Client: The target is the divalent-cation tolerance protein CutA from Synechococcus: MISGNSLQPMRLVLTTCADHASADQLARHLLERRLAACVSLLPITSCYHWQGELQQEQEVQMVIKTSADQLPRLLKAVSHRHSYEVPELVVLEACAAGSYGAWLLDAVDPR

The starting minibinder is: NRKERNEKVVKDAEIDGVEFILEVKLDEEKDLYRLGVDFMDDQSGKAYEIADLPATLTDAEIAGLYDEYLGEIKKVVAAYQ

Co-folded model of the target and the binder:
């Protein structure tokens, strides 16, 4: 049988930045501080209504992968370092499977 | 405006195993920067203020605040523990 560590709790955090430079700077900070194991950057178009008109903005979606234990410190770092005063900040509970889960926990273990 | 920041990070730091963020927050009504410490493991929302500073400080002067206020920062860190 595979060991009892086949699923490990993790967190996904979604936030958007105005451009790749801002997202990259934040991502590098989180990785260097071991607050995140991995950060995916996706160019997106954000669509919404404002004052009755459809708005479309090019942004960068960040998908931040971290442990449950590091989540509070991660959110604090994002709140201080994000280029927006009130950014999108969505937290998803998830499980990391197998060897990936073990790697994720090691990547965010405080030194 | 939700995209305009009233805060600047001076430094991410650690003293005696305690991690924190040193920051200045603009108080527009009083035209002051408030220098403060936010401890990484603190979820209380308590403010740990060091000093009130002129809002006319340059980015270079802000970058120097850690060294300038290190004595007071150490006192705040010690009291937190």
């Amino acid at each position: 049988m595979i060991s009892g560590n086949s699923l490990q709790p993790m967190r996904l955090v979604l936030t958007t930045c105005a451009d790749h430079a801002s997202a990259d700077q934040l991502a590098r900070h989180l990785l260097e501080r071991r607050l995140a194991a991995c950060v995916s950057l996706l160019p997106i178009t954000s669509c919404y209504h404002w004052q009755g008109e459809l708005q479309q903005e090019q942004e960068v979606q960040m998908v931040i992968k971290t442990s449950a234990d590091q989540l509070p410190r991660l959110l604090k770092a994002v709140s201080h370092r994000h280029s927006y005063e009130v950014p999108e900040l969505v937290v998803l509970e998830a499980c990391a499977a197998g060897s990936y889960g073990a790697w994720l926990l090691d990547a965010v273990d405080p030194r | 405006n939700r995209k305009e920041r009233n805060e600047k990070v001076v430094k991410d730091a650690e003293i005696d195993g305690v991690e924190f963020i040193l920051e200045v927050k603009l108080d527009e009504e009083k035209d002051l920067y408030r220098l403060g410490v936010d401890f990484m493991d603190d979820q209380s929302g308590k403010a740990y203020e060091i000093a009130d500073l002129p809002a006319t400080l340059t980015d270079a002067e802000i970058a120097g605040l850690y060294d300038e206020y290190l004595g007071e920062i150490k006192k705040v860190v010690a009291a937190y523990q």

Consultant: All structures and binding outcomes here are computed predictions, untested by experiment.

Client: Binder loop residue K3 contacts target E57 and Y84, strand residue V9 rests against H80 and R81, and loop residue Q43 grazes P72. True or false: K3->M, V9->Q and Q43->W together would outperform the start.

Consultant: False, predicted binding is far worse, with no reliable pose. Losing K3's salt bridge to E57 may contribute.

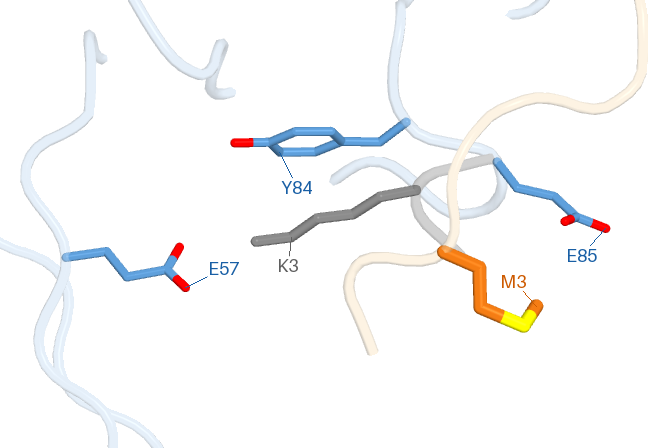
K3->M beside target E57, Y84 and E85, with the old side chain gray, the new orange and target residues blue. In every panel, a dashed line is a polar contact in that particular model; only those that persist from model to model count as bonds in the text.

Client: The binder's loop residue R5 hydrogen-bonds to the target backbone at S79, H82 and Y84 and pairs with E85. Is the R5->K version a better binder?

Consultant: No, they're predicted to be on par. Lysine still reaches the target backbone, and binder K3 takes over the E85 salt bridge, which may compensate.

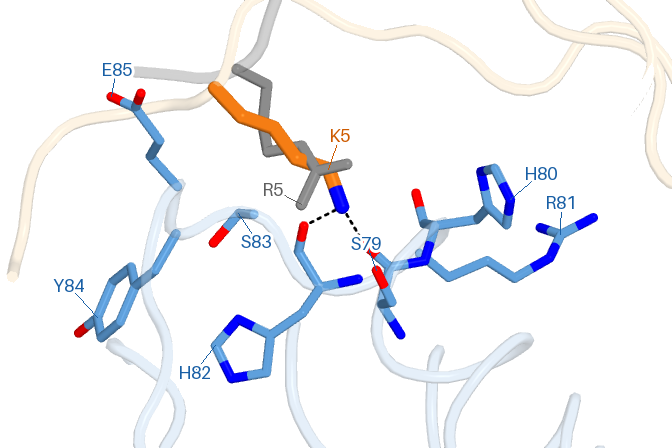
R5->K beside target S79 through E85.

Client: Binder R2 bonds to the backbone of target E85 and V86, while strand residues E7, I21 and D38 surround target H80. Does combining R2->Q, E7->I, I21->L and D38->H make a better binder?

Consultant: No, a far worse one in the prediction, without a dependable placement. Removing D38's salt bridge to target K76 is one possible cause.

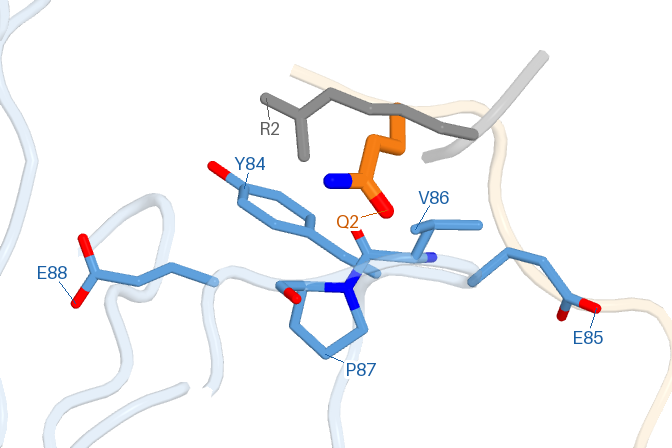
R2->Q overlaid on the earlier pose, near target Y84, E85 and V86.

Client: Next come K3->E, E4->K, R5->M and M40->W. Binder K3 and R5 pair with target glutamates, E4 skims E85, and loop residue M40 lies against R73 and K76. True or false: this candidate would outperform the current lead.

Consultant: False, it is expected to fall far behind, and its pose is uncertain. The edited loop probably suits acidic target E57 and E85 less well.

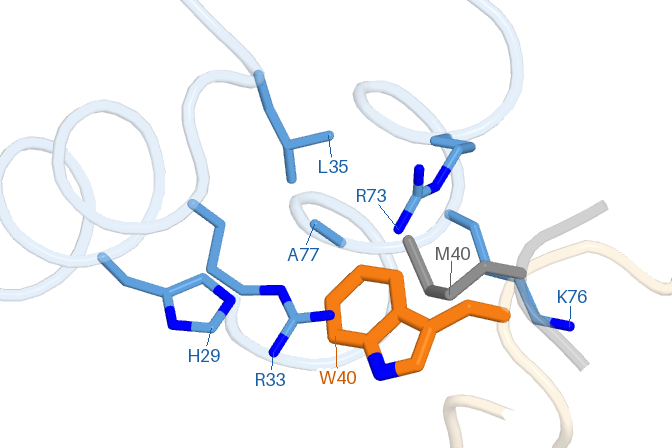
M40->W among target H29, R33, L35, R73 and K76.

Client: Is M40->W alone, at that contact with target R73 and K76, an improvement?

Consultant: No, it's a poorer predicted binder. No trustworthy pose emerges, but tryptophan may be too bulky where flexible methionine fits.

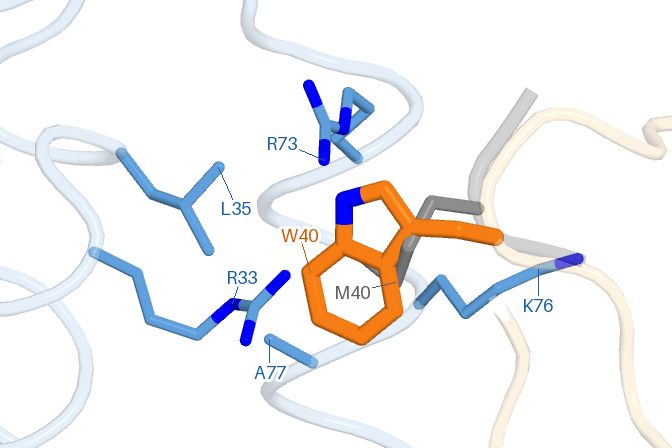
M40->W beside target R73, K76 and A77.

Client: Binder strand residue E23 touches target H80, and loop residue D41 pairs with R73. Do E23->L and D41->Q, with K3->H and M40->Q, improve binding?

Consultant: No, modelled binding worsens. Binder L23 and Q40 keep their packing, but the salt bridges from positions 3 and 41 disappear, plausibly explaining the decline.

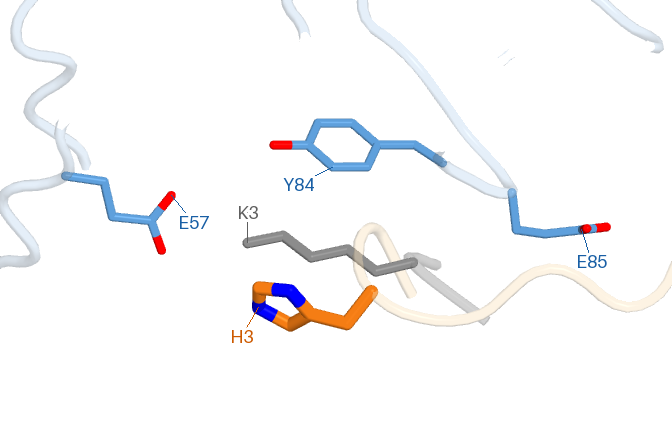
K3->H near target E57, Y84 and E85.

Client: Binder loop residue E4 only brushes target E85. True or false: E4->N would outperform the current lead.

Consultant: False, the prediction is a tie. Asparagine is equally peripheral, suggesting this side chain contributes little.

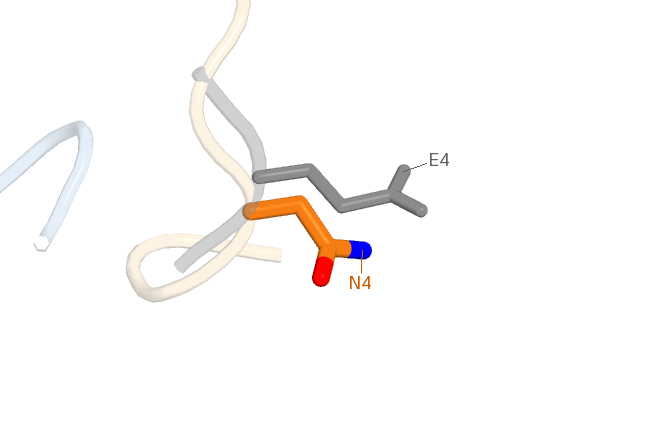
E4->N, with no target residue close enough to draw.

Client: Binder E19 pairs with target R33 and R73, D38 with K76, and D41 with R73, while E23 meets H80. Is the E19->V, E23->H, D38->Q, D41->E version better?

Consultant: No, it's predicted to be far poorer, with no convincing pose. Stripping acids from the strands probably undermines their match to this basic patch.

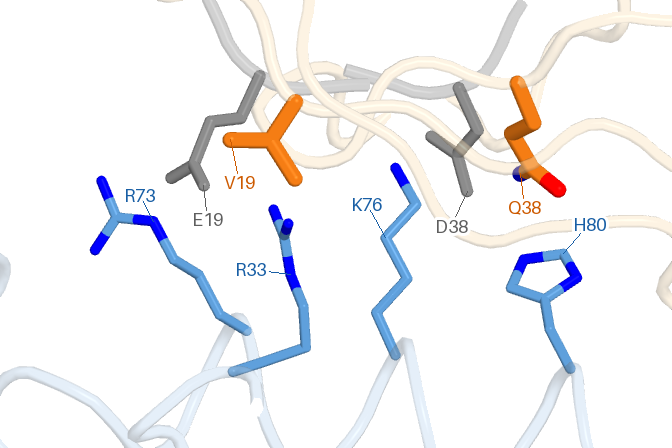
D38->Q and E19->V with target R33, R73, K76 and H80.

Client: Binder N6 grazes target E85, V9 contacts H80 and R81, and strand residue D12 bridges R33 and R81. Do N6->L, V9->D and D12->W help?

Consultant: No, computed binding is worse and the placement unresolved. Losing D12's charge pairing is a plausible cause, though not isolated.

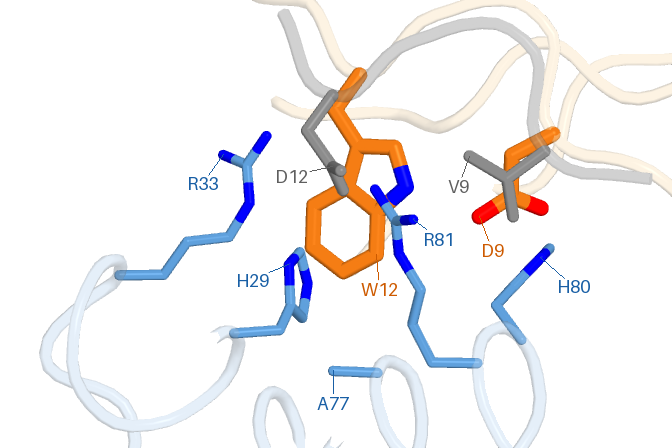
D12->W and V9->D near target R33, H80 and R81.

Client: True or false: E23->Q alone, where the binder's second strand meets target H80, would outperform the current lead.

Consultant: True, it is predicted to, and it becomes the current lead. Glutamine keeps the H80 contact, so contacts don't explain the gain. Perhaps it helps to remove a charge near binder E7 and D38, both acidic.

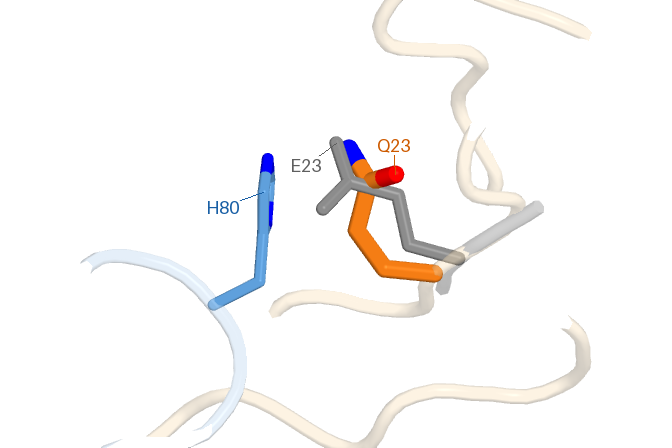
E23->Q beside target H80.

Client: Binder N6 now makes a backbone hydrogen bond with target E85, E4 skims it, and D41 pairs with R73. Is the E4->D, N6->Q, D41->N candidate better?

Consultant: No, it's poorer in the prediction. All three new residues make only glancing contact. Neutral N41 cannot keep the salt bridge and Q6 loses the hydrogen bond; either could matter.

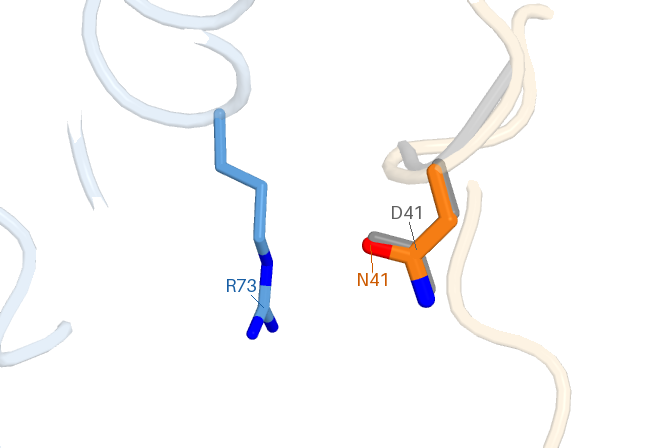
D41->N beside target R73.

Client: Binder R2 and R5 hold the target's stretch around E85, while D38 engages K76 and H80. Do R2->N, R5->G and D38->Q make a better binder?

Consultant: No, predicted binding is far worse, with no credible pose. Glycine has no side chain to offer and glutamine no charge, so two anchors may weaken together.

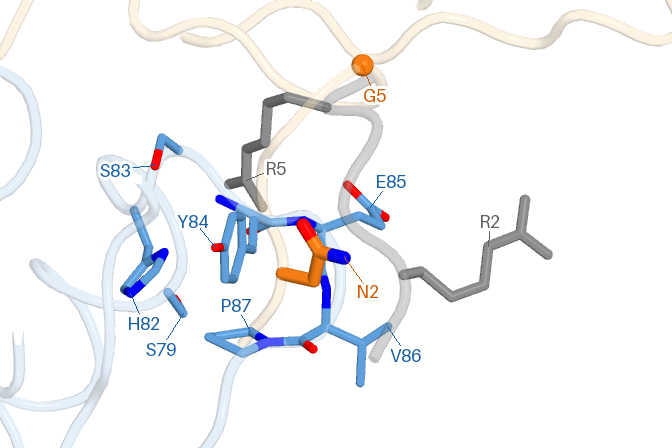
R5->G and R2->N overlaid on the earlier pose, near target S79 and H82 through P87.

Client: Binder K3 pairs with target E57 and D12 with R33 and R81; N6 and F39 make backbone hydrogen bonds with E85 and K76. True or false: K3->Y, N6->H, D12->A and F39->L would beat the current lead.

Consultant: False, the candidate is expected to do far worse. Its pose is uncertain, but the removed charges are likely contributors.

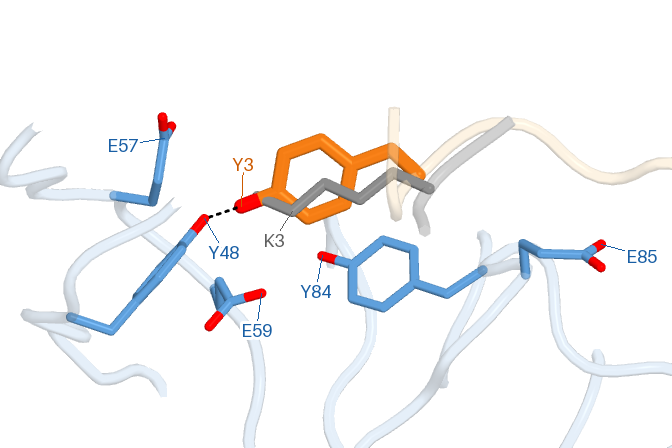
K3->Y near target Y48, E57, E59 and Y84.

Client: Binder R5 engages the target backbone and E85, while helix residues A63 and V76 lack steady target contact. Is the R5->N, A63->Y, V76->L version better?

Consultant: Yes, it's the better predicted binder, and all three edits carry forward. N5 bonds to the backbone of target H82 and S83, and binder K3 replaces R2 in backbone pairing with E85. A compact amide may suit this loop, though the helix edits, still without steady contact, could contribute indirectly.

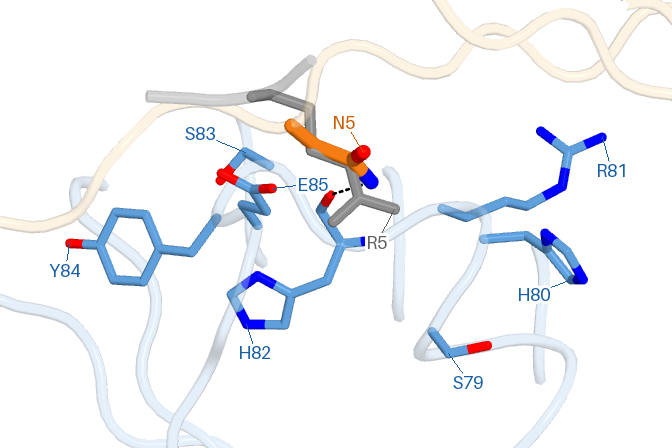
R5->N beside target S79 through E85.

Client: Binder N1 hydrogen-bonds to target Y48 and E57, F39 and D42 make backbone bonds with K76, and M40 lies against R73 and K76. Do N1->E, F39->Y, M40->Y and D42->H improve binding?

Consultant: No, modelled binding is far worse. E1 rests on target W50, H42 keeps its bond, and Y40 also reaches target R33 and A77. However, Y39 loses its bond and binder D41 its salt bridge. As with tryptophan, bulk at position 40 may disturb its neighbours.

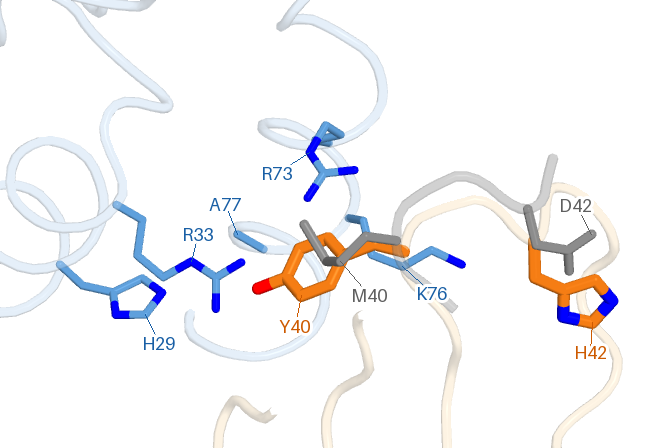
M40->Y and D42->H near target R33, R73, K76 and A77.

Client: Binder Q23 sits against target H80. True or false: Q23->I would outperform the current lead.

Consultant: False, they're predicted to tie, so glutamine stays. Isoleucine also contacts H80, suggesting the amide is dispensable.

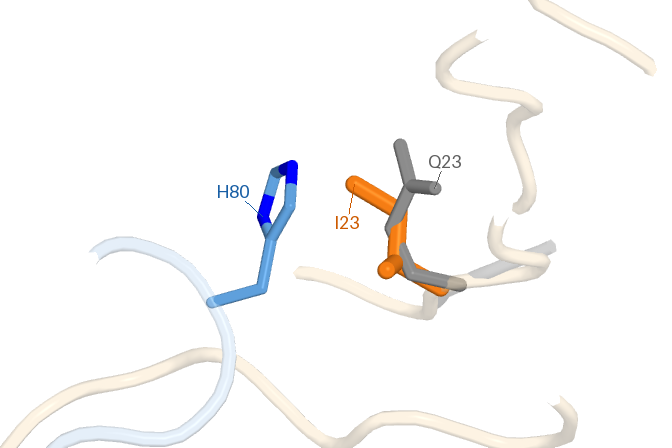
Q23->I beside target H80.

Client: Is Q23->F at that same contact better when joined by D31->N, E49->F and D59->E, at binder strand and helix positions without steady target contact?

Consultant: Yes, predicted binding improves, making this the current lead. F23 lies against target H80, and the others still make no lasting contact. An aromatic ring may suit histidine, but the credit cannot be assigned to one edit.

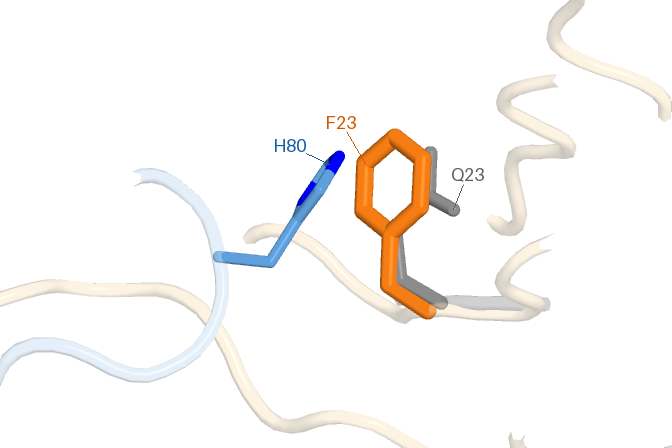
Q23->F beside target H80.

Client: Binder V9 nestles against target H80 and R81. Does V9->Y make a better binder?

Consultant: No, a worse one by prediction. Tyrosine gains a hydrogen bond to R81 but leaves H80, suggesting that compact packing matters more here.

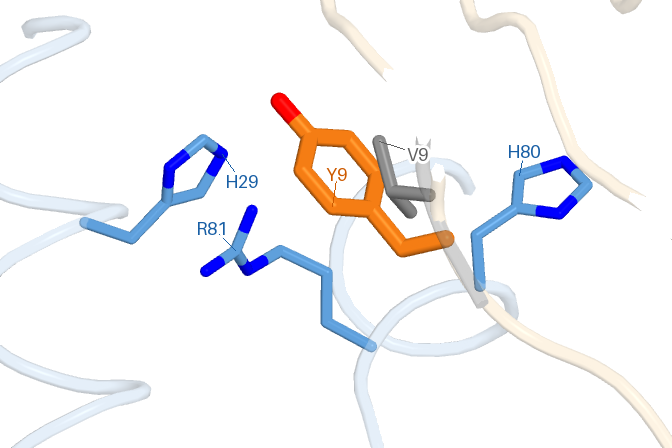
V9->Y near target H29, H80 and R81.

Client: Binder N1 now contacts target W50 and Q55, E4 brushes S83 through E85, N5 bonds to H82 and S83, and F23 meets H80. True or false: N1->M, E4->F, N5->Y and F23->L would outperform the current lead.

Consultant: False, predicted binding is far worse. F4 and Y5 lie along the target loop and L23 still meets H80, but M1 loses the Q55 bond and Y5 bonds to S79 instead of H82. Added bulk apparently cannot replace the original polar contacts.

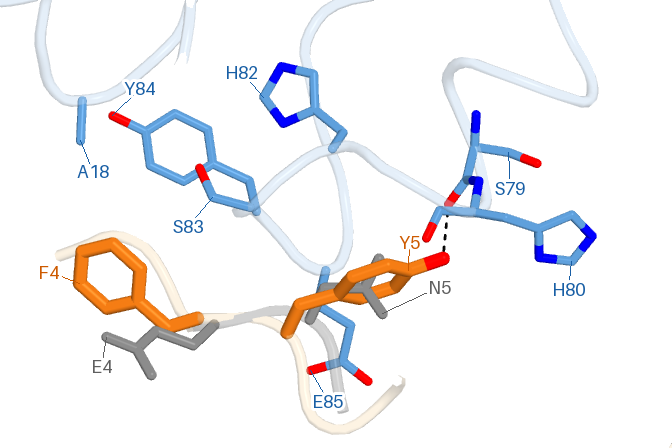
N5->Y and E4->F near target S79, H80 and H82 through E85.

Client: Which design comes out best overall?

Consultant: The one carrying R5->N, E23->F, D31->N, E49->F, D59->E, A63->Y and V76->L. It has a confidently modelled interface and is predicted to bind far better than the start: NRKENNEKVVKDAEIDGVEFILFVKLDEEKNLYRLGVDFMDDQSGKAYFIADLPATLTEAEIYGLYDEYLGEIKKLVAAYQ

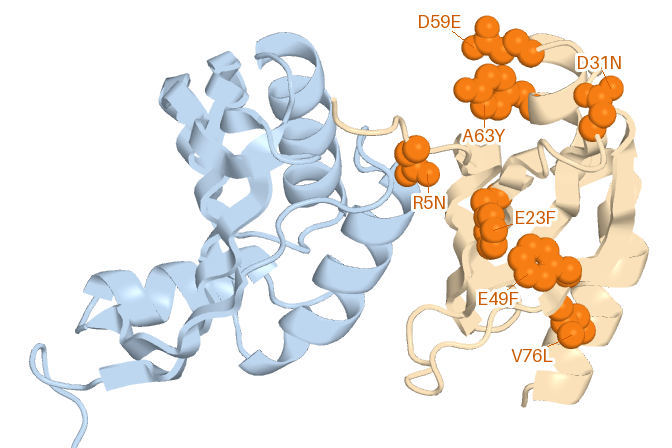
The final complex, with the target pale blue, the binder pale orange and side chains differing from the start as orange spheres.

Client: What does this target want from a binder?

Consultant: The predictions favor acids at binder positions 12, 19, 38 and 41, facing target R33, R73, K76 and R81. Around target H80, they favor compact V9, hydrophobic I21, hydrogen bonds from E7 and D38, and an uncharged residue at 23. Along target H82 through E85, they favor backbone hydrogen bonding from binder K3 and a polar residue at 5, with basic R2 and K3 meeting target glutamates.

They disfavor large aromatics at binder positions 9 and 40. Candidates that remove the salt-bridging acids or replace K3 also fare worse, though always with other edits alongside.